# Mutations in a minibinder against a TusA family sulfurtransferase

The target is a sulfurtransferase TusA family protein from Bacillota.

Target sequence: MMIEIDCLGEMCPIPLLKAKEAFKTIQSGETVKIITDHSCVHQNILDHFNRSKISIEDDEVINGVWEIIITKL

Starting binder sequence: SPPSAEDEFVSLGLKILSIIERAGDGEFDGEFSEEDAARSVREYAEGLARVARENPSLLKTAIEILRYLIKLAKGNPELAEILREVLRELQ

This is the structural model for those sequences.
């Protein structure tokens, strides 16, 4: 299962909070995808998730827009 | 340079998140009790509301932050209620 969260136009820390809420609902091997135009979001996730419990990928899909995929391990 | 209102605002939201997660993990001891968590959450939430009142462009964001923090705090009714009280006063 993948939960996709549209966070375009949302300032930090709102994308992180939404990701945290969605992450509680998924199981191991499942993903949360965040779409954001705020560069702070990747670092928020790195700083505020247990990094031994996740896999994180990010891709700048167009200039200034990132897709960040968090997998629960 | 001194932190901006936006930086203080973000910091307060993240401090509340940290306490909610610590409380959810049961990480209380003699130096950080359940009473300390409730006091800190109230202090930080009231700070966030103050910044929003002083900076009206942040009011909508403050309301949304508090709503999501309440959702994240549902496993701790005391912390969730503190956040709801602050949210009601802000609206």
């Amino acid at each position: 299962m993948m939960i996709e969260i549209d966070c375009l136009g949302e300032m930090c820390p709102i994308p992180l909070l939404k990701a945290k809420e969605a992450f509680k609902t998924i199981q191991s091997g499942e993903t949360v995808k965040i779409i954001t135009d705020h560069s702070c979001v990747h670092q928020n996730i790195l700083d505020h998730f247990n990094r031994s419990k996740i896999s994180i990928e990010d891709d700048e899909v167009i200039n200034g827009v990132w897709e960040i995929i968090i997998t629960k391990l | 340079s001194p932190p901006s209102a936006e930086d203080e605002f973000v910091s307060l939201g993240l401090k509340i998140l940290s306490i909610i997660e610590r409380a959810g993990d049961g990480e209380f001891d003699g130096e950080f009790s359940e009473e300390d968590a409730a006091r800190s959450v109230r202090e930080y939430a009231e700070g966030l509301a103050r910044v929003a009142r002083e900076n009206p462009s942040l009011l909508k964001t403050a309301i949304e932050i508090l709503r999501y923090l309440i959702k994240l705090a549902k496993g701790n009714p005391e912390l969730a209620e503190i956040l709801r009280e602050v949210l009601r006063e802000l609206q």

All structures and binding effects are computed predictions that still await experimental testing.

## Design 1: K71->R

For this binder, K71->R is predicted to help binding. The lysine, on binder helix 3, rests against target E21. Arginine keeps that contact and adds a salt bridge, probably because its broad guanidinium group pairs more readily with the carboxylate. The mutation is carried into the working design.

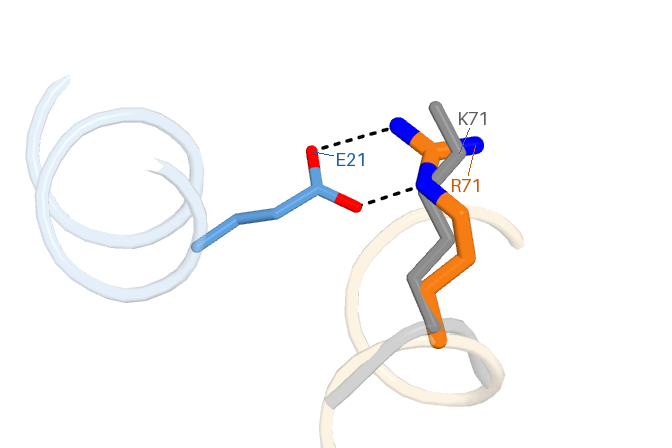
K71->R beside target E21, with the old side chain in gray, the new one in orange and the target residue in blue. Throughout, dashed lines are the polar contacts of just the one model drawn; the text follows the consensus of the predictions, so the two can differ.

## Design 2: L72->I

Introduced into the working design, L72->I produces a large loss in predicted binding. The helix 3 leucine lies against target L17, K20 and E21, whereas isoleucine retains only E21. The binder shifts: its helix 1 loses contacts with target M11 and C12 and makes new ones with target L17, K20 and H48. Branching close to the backbone may fit this site poorly, and leucine stays.

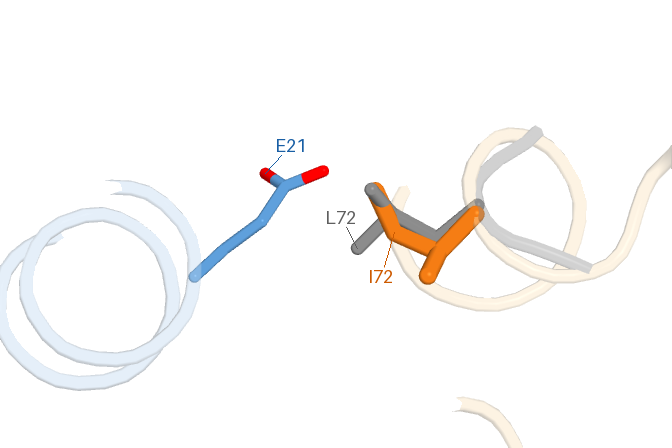
L72->I with target E21, the old binder superimposed on the new pose.

## Design 3: L72->Q

The predicted interface with L72->Q is far worse than that of the working design. The variant cannot be placed reliably on the target, so its contacts are unknown. A polar amide is plausibly a poor substitute for leucine against target L17 and the aliphatic stems of K20 and E21. The mutation is dropped.

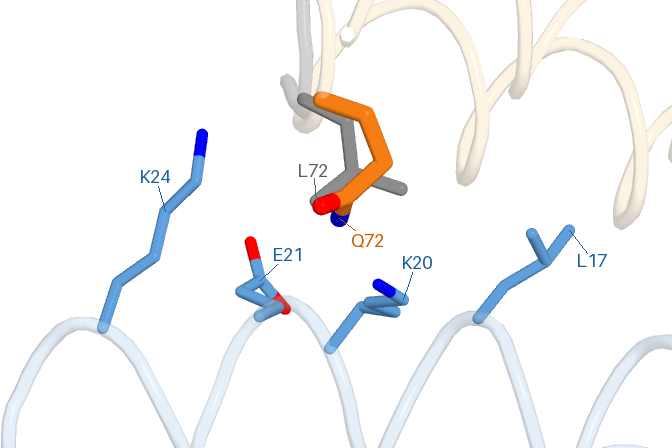
L72->Q overlaid on the earlier design's pose, with target L17, K20, E21 and K24.

## Design 4: Y68->L

Under Y68->L, predicted binding to the target is better. Tyrosine on helix 3 contacts target L17, K18 and E21; leucine keeps L17 and K18 and trades E21 for I14. A compact aliphatic side chain may suit this more hydrophobic set of neighbours, although binder L17 loses contact with target L16. The mutation joins K71->R in the working design.

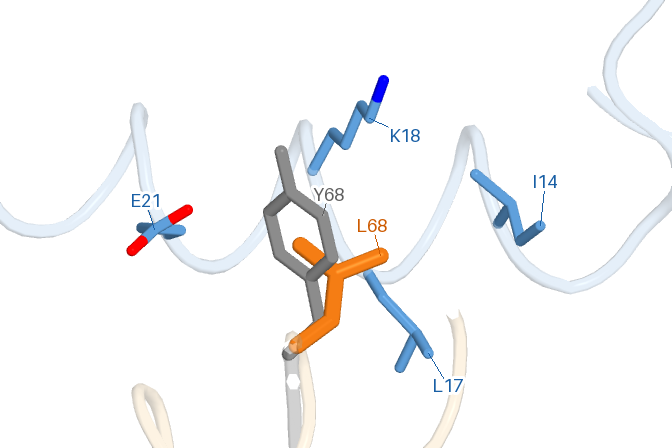
Y68->L with target I14, L17, K18 and E21.

## Design 5: E21->K

For this binder, E21->K is predicted to hinder binding severely. Binder E21, on helix 1, lies against target K20 and forms a salt bridge with it, while lysine finds no stable partner. The charge reversal probably replaces attraction with repulsion, and glutamate is retained.

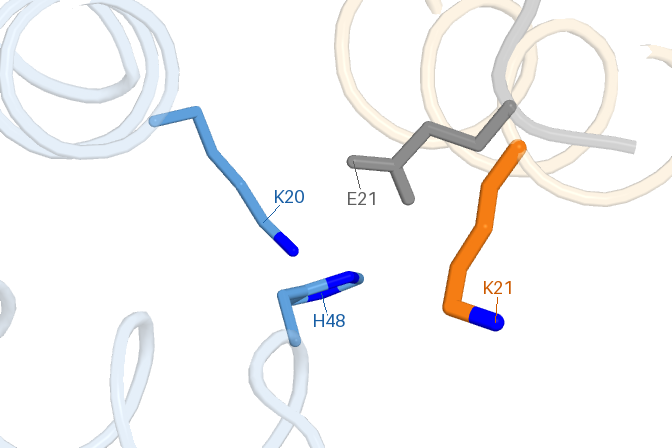
Binder E21->K with target K20 and H48.

## Design 6: T61->L

Introduced into the working design, T61->L produces a loss in computed binding. Threonine on helix 3 touches target M11, and leucine reaches target I14 as well. The backbone of binder L72 gains a hydrogen bond to target K24, but binder V10 loses target C12. The added bulk may disturb how the helices sit, and the mutation is not kept.

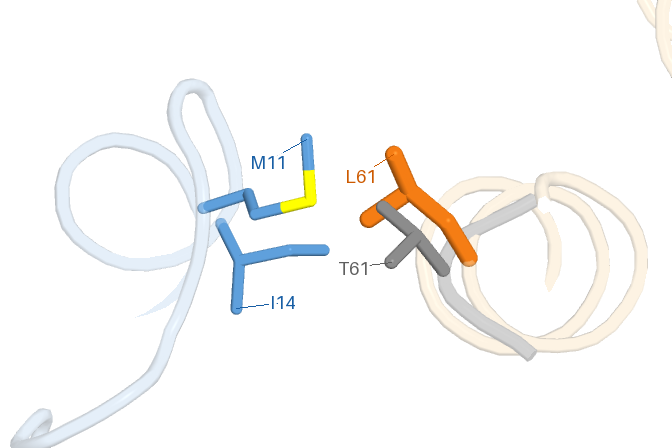
T61->L with target M11 and I14.

## Design 7: I65->D

The modelled interface with I65->D is about as favorable as that of the working design. Both side chains contact target P13 and I14 from helix 3. Elsewhere, the binder gains contacts with target L16, I14 and K24, while its E6 loses target M11. A charge beside nonpolar residues is usually costly, and these contacts do not clearly explain the tolerance. Isoleucine stays.

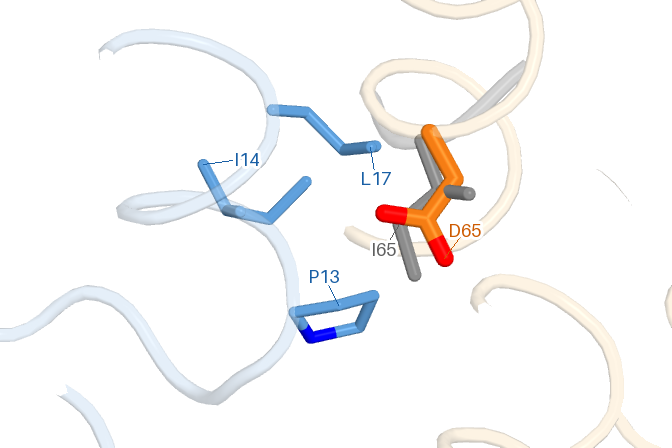
I65->D with target P13, I14 and L17.

## Design 8: L72->F

Under L72->F, binding to the target is expected to be worse. Phenylalanine keeps leucine's contacts with target L17, K20 and E21 and extends to K24. However, packing is lost between binder E21 and target K20, and between binder R71 and target E21. The ring may be too large to fit without displacing its neighbours, and it is not adopted.

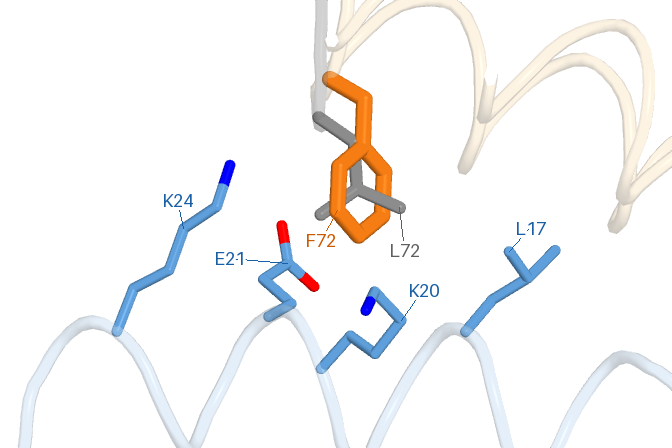
L72->F with target L17, K20, E21 and K24.

## Design 9: L72->A

For this binder, L72->A hinders predicted binding. Alanine gives up target L17, K20 and E21 and only grazes K24, while binder R71 no longer rests against target E21. With smaller, larger, polar and differently branched replacements all faring worse, the site appears to favor both the shape and the hydrophobicity of leucine, which remains.

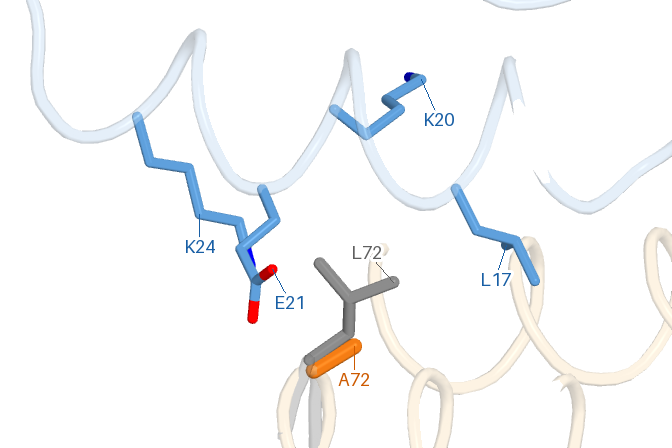
L72->A with target L17, K20, E21 and K24.

## Design 10: E21->Y

Introduced into the working design, E21->Y produces a loss in modelled binding. Tyrosine still lies against target K20 but cannot form the salt bridge, and a regained contact between binder L17 and target L16 does not compensate. This suggests that packing alone is insufficient at binder position 21. The mutation is discarded.

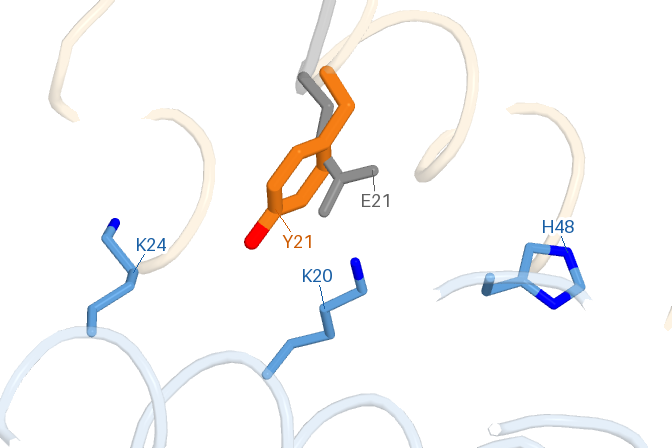
Binder E21->Y with target K20, K24 and H48.

## Design 11: V10->I

The predicted interface with V10->I is roughly on a par with that of the working design. Valine on helix 1 contacts C12 in a target loop, and isoleucine also reaches the adjacent P13. The extra carbon seems to fit without adding much, and valine is kept.

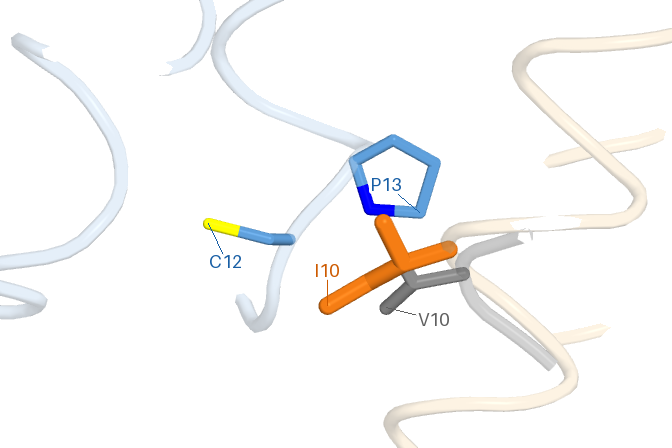
V10->I with target C12 and P13.

## Design 12: L58->F

Under L58->F, computed binding is essentially unaffected. Leucine on helix 3 sits against target M11, which phenylalanine only brushes. Meanwhile, binder L17 picks up target L16, and the backbone of binder L72 hydrogen-bonds to target K24. These changes may offset one another, and the working design is unchanged.

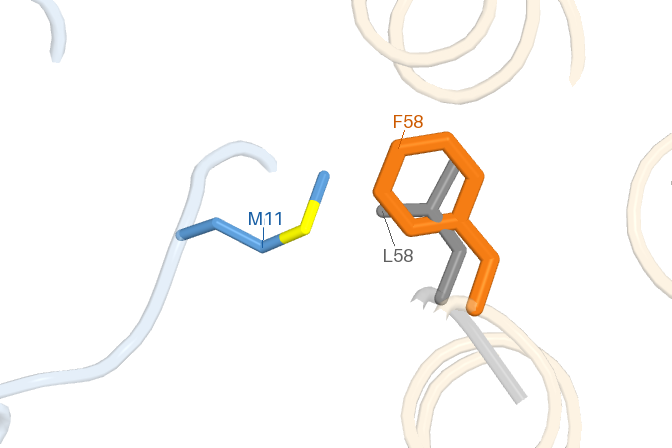
L58->F with target M11.

## Design 13: T61->S

For this binder, T61->S is predicted to help binding. Serine lacks threonine's methyl group but keeps the contact with target M11. Binder L17 gains target L16, while binder L68 loses target I14. Since leucine at position 61 fares worse, a small side chain may let the binder settle more favorably, though the contacts alone do not establish this. The mutation is carried forward with K71->R and Y68->L.

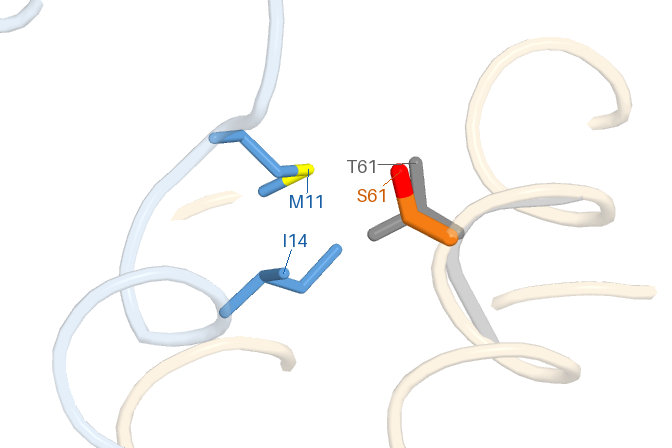
T61->S with target M11 and I14.

## Design 14: K74->E

Introduced into the working design, K74->E produces no net change in predicted binding. The lysine, in a binder loop, has no persistent target contact, whereas glutamate forms a salt bridge with target K24. An ion pair made from a loop may barely repay the cost of lost hydration and mobility. The mutation is not retained.

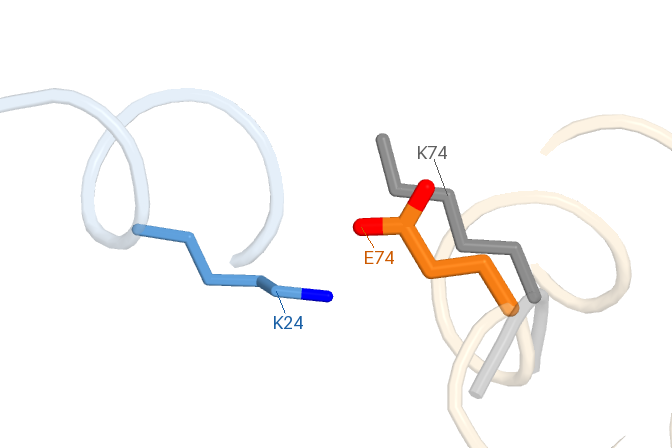
K74->E with target K24.

## Design 15: L69->F

The computed interface with L69->F is comparable to that of the working design. Either side chain contacts target L17 from helix 3. Binder F9 gains target P13, but binder L17, R71 and L72 lose their packing against target L17, E21 and K20, respectively. The ring appears to redistribute contacts without benefit, and leucine stays.

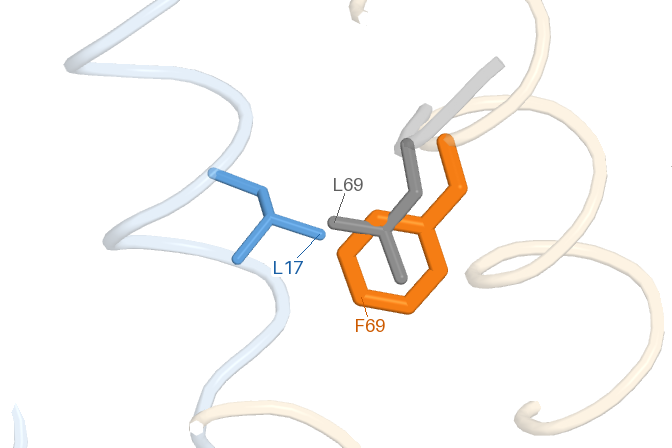
L69->F with target L17.

## Design 16: S18->T

Under S18->T, expected binding is about the same. Serine on helix 1 makes no lasting contact with the target, and threonine only skims target H48. The position is probably too peripheral for an added methyl group to matter, and serine remains.

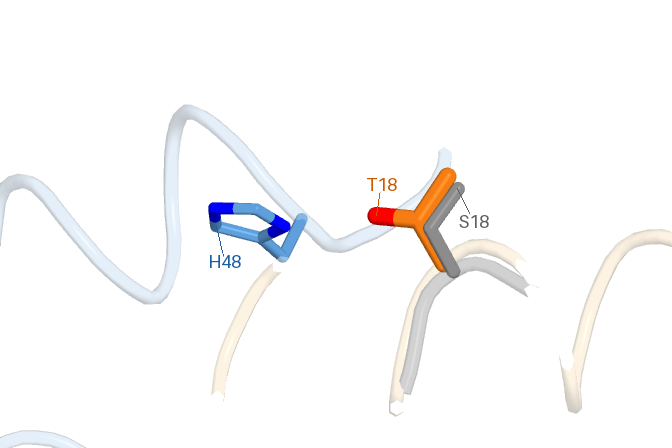
S18->T with target H48.

## Design 17: V10->E

For this binder, V10->E is predicted to be binding-neutral. In the current working design, valine contacts target C12 and P13. Glutamate preserves both and adds a hydrogen bond to target N44, whose benefit may be cancelled by partial dehydration of the carboxylate. The mutation is not carried forward.

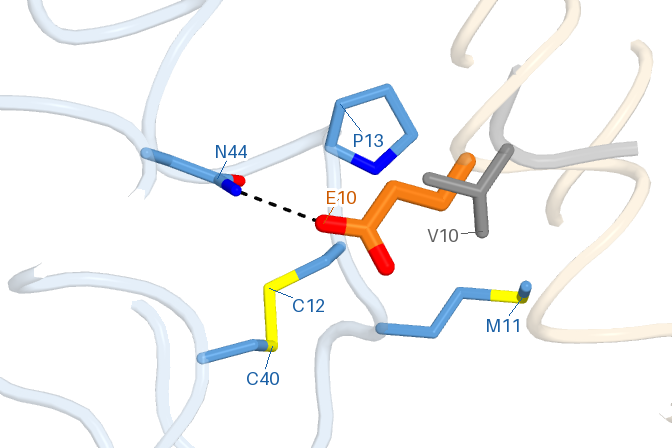
V10->E with target M11, C12, P13, C40 and N44.

## Design 18: E21->R

Introduced into the working design, E21->R produces a loss in predicted binding. Arginine forfeits the packing and salt bridge with target K20 and settles on no other partner, although binder L17 gains target H48. As with lysine, a positive charge seems poorly suited to facing target K20. Glutamate stays.

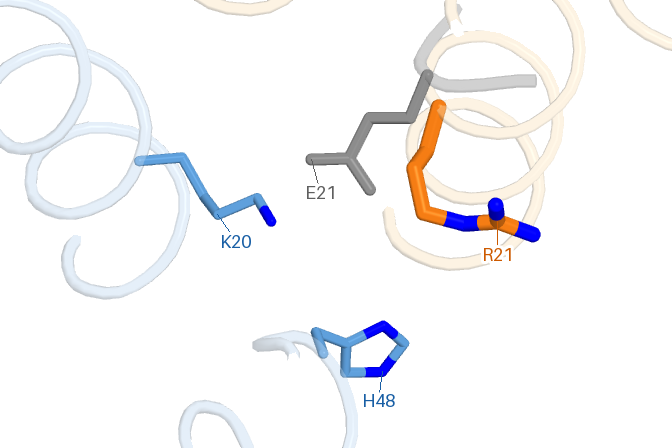
Binder E21->R with target K20 and H48.

## Design 19: E21->D

The modelled interface with E21->D is about equal to that of the working design. The shorter aspartate loses the packing against target K20 but preserves the salt bridge, and binder L17 gains target H48. Set against the losses with lysine, tyrosine and arginine, this points to negative charge as the main requirement here. The working design keeps glutamate.

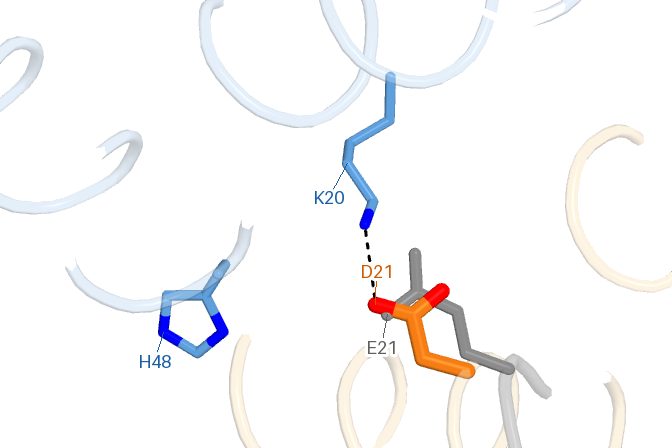
Binder E21->D with target K20 and H48.

## Final design

The best design overall combines T61->S, Y68->L and K71->R, all on helix 3. Its predicted binding is far better than that of the starting binder, and its interface is modelled with confidence.

Final binder sequence: SPPSAEDEFVSLGLKILSIIERAGDGEFDGEFSEEDAARSVREYAEGLARVARENPSLLKSAIEILRLLIRLAKGNPELAEILREVLRELQ

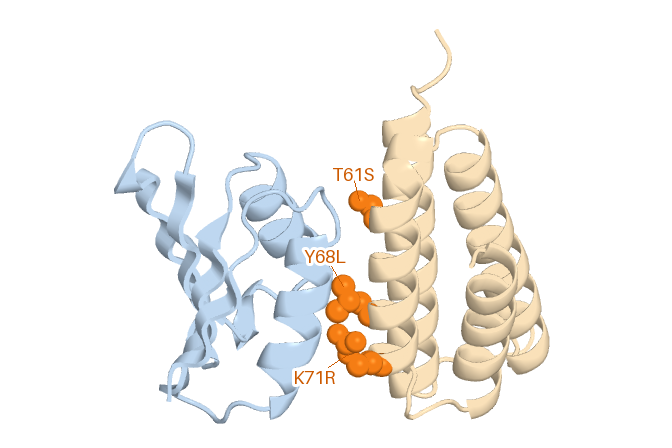
The whole final complex, with the target in pale blue, the binder in pale orange and the side chains changed by T61->S, Y68->L and K71->R as orange spheres.

## What the target favors in a binder

The predictions favor a hydrophobic face, built from binder helices 1 and 3, that covers target loop residues M11 to P13 and the following helix. Binder E6, F9, L58 and S61 surround target M11, while binder V10, L14, L17, I65, L68 and L69 together cover target C12, P13, I14, L16 and L17. Leucine is preferred over tyrosine at binder position 68, and serine over threonine or leucine at 61. Position 72 favors leucine over every replacement tried; it lies against target L17, K20 and E21, with its backbone hydrogen-bonded to target K24.

Around this face, the predictions favor complementary charges: glutamate or aspartate at binder position 21 for target K20, and arginine at 71 for target E21. Binder E64 also pairs with target K18, although its contribution is untested. The substitutions tried at binder positions 10, 18, 58, 65, 69 and 74 make little difference, even when they add a hydrogen bond or salt bridge. The changes to avoid, according to the predictions, are removing or reversing the negative charge at binder position 21, adding bulk at 61, and altering the size, branching or polarity of the leucine at 72.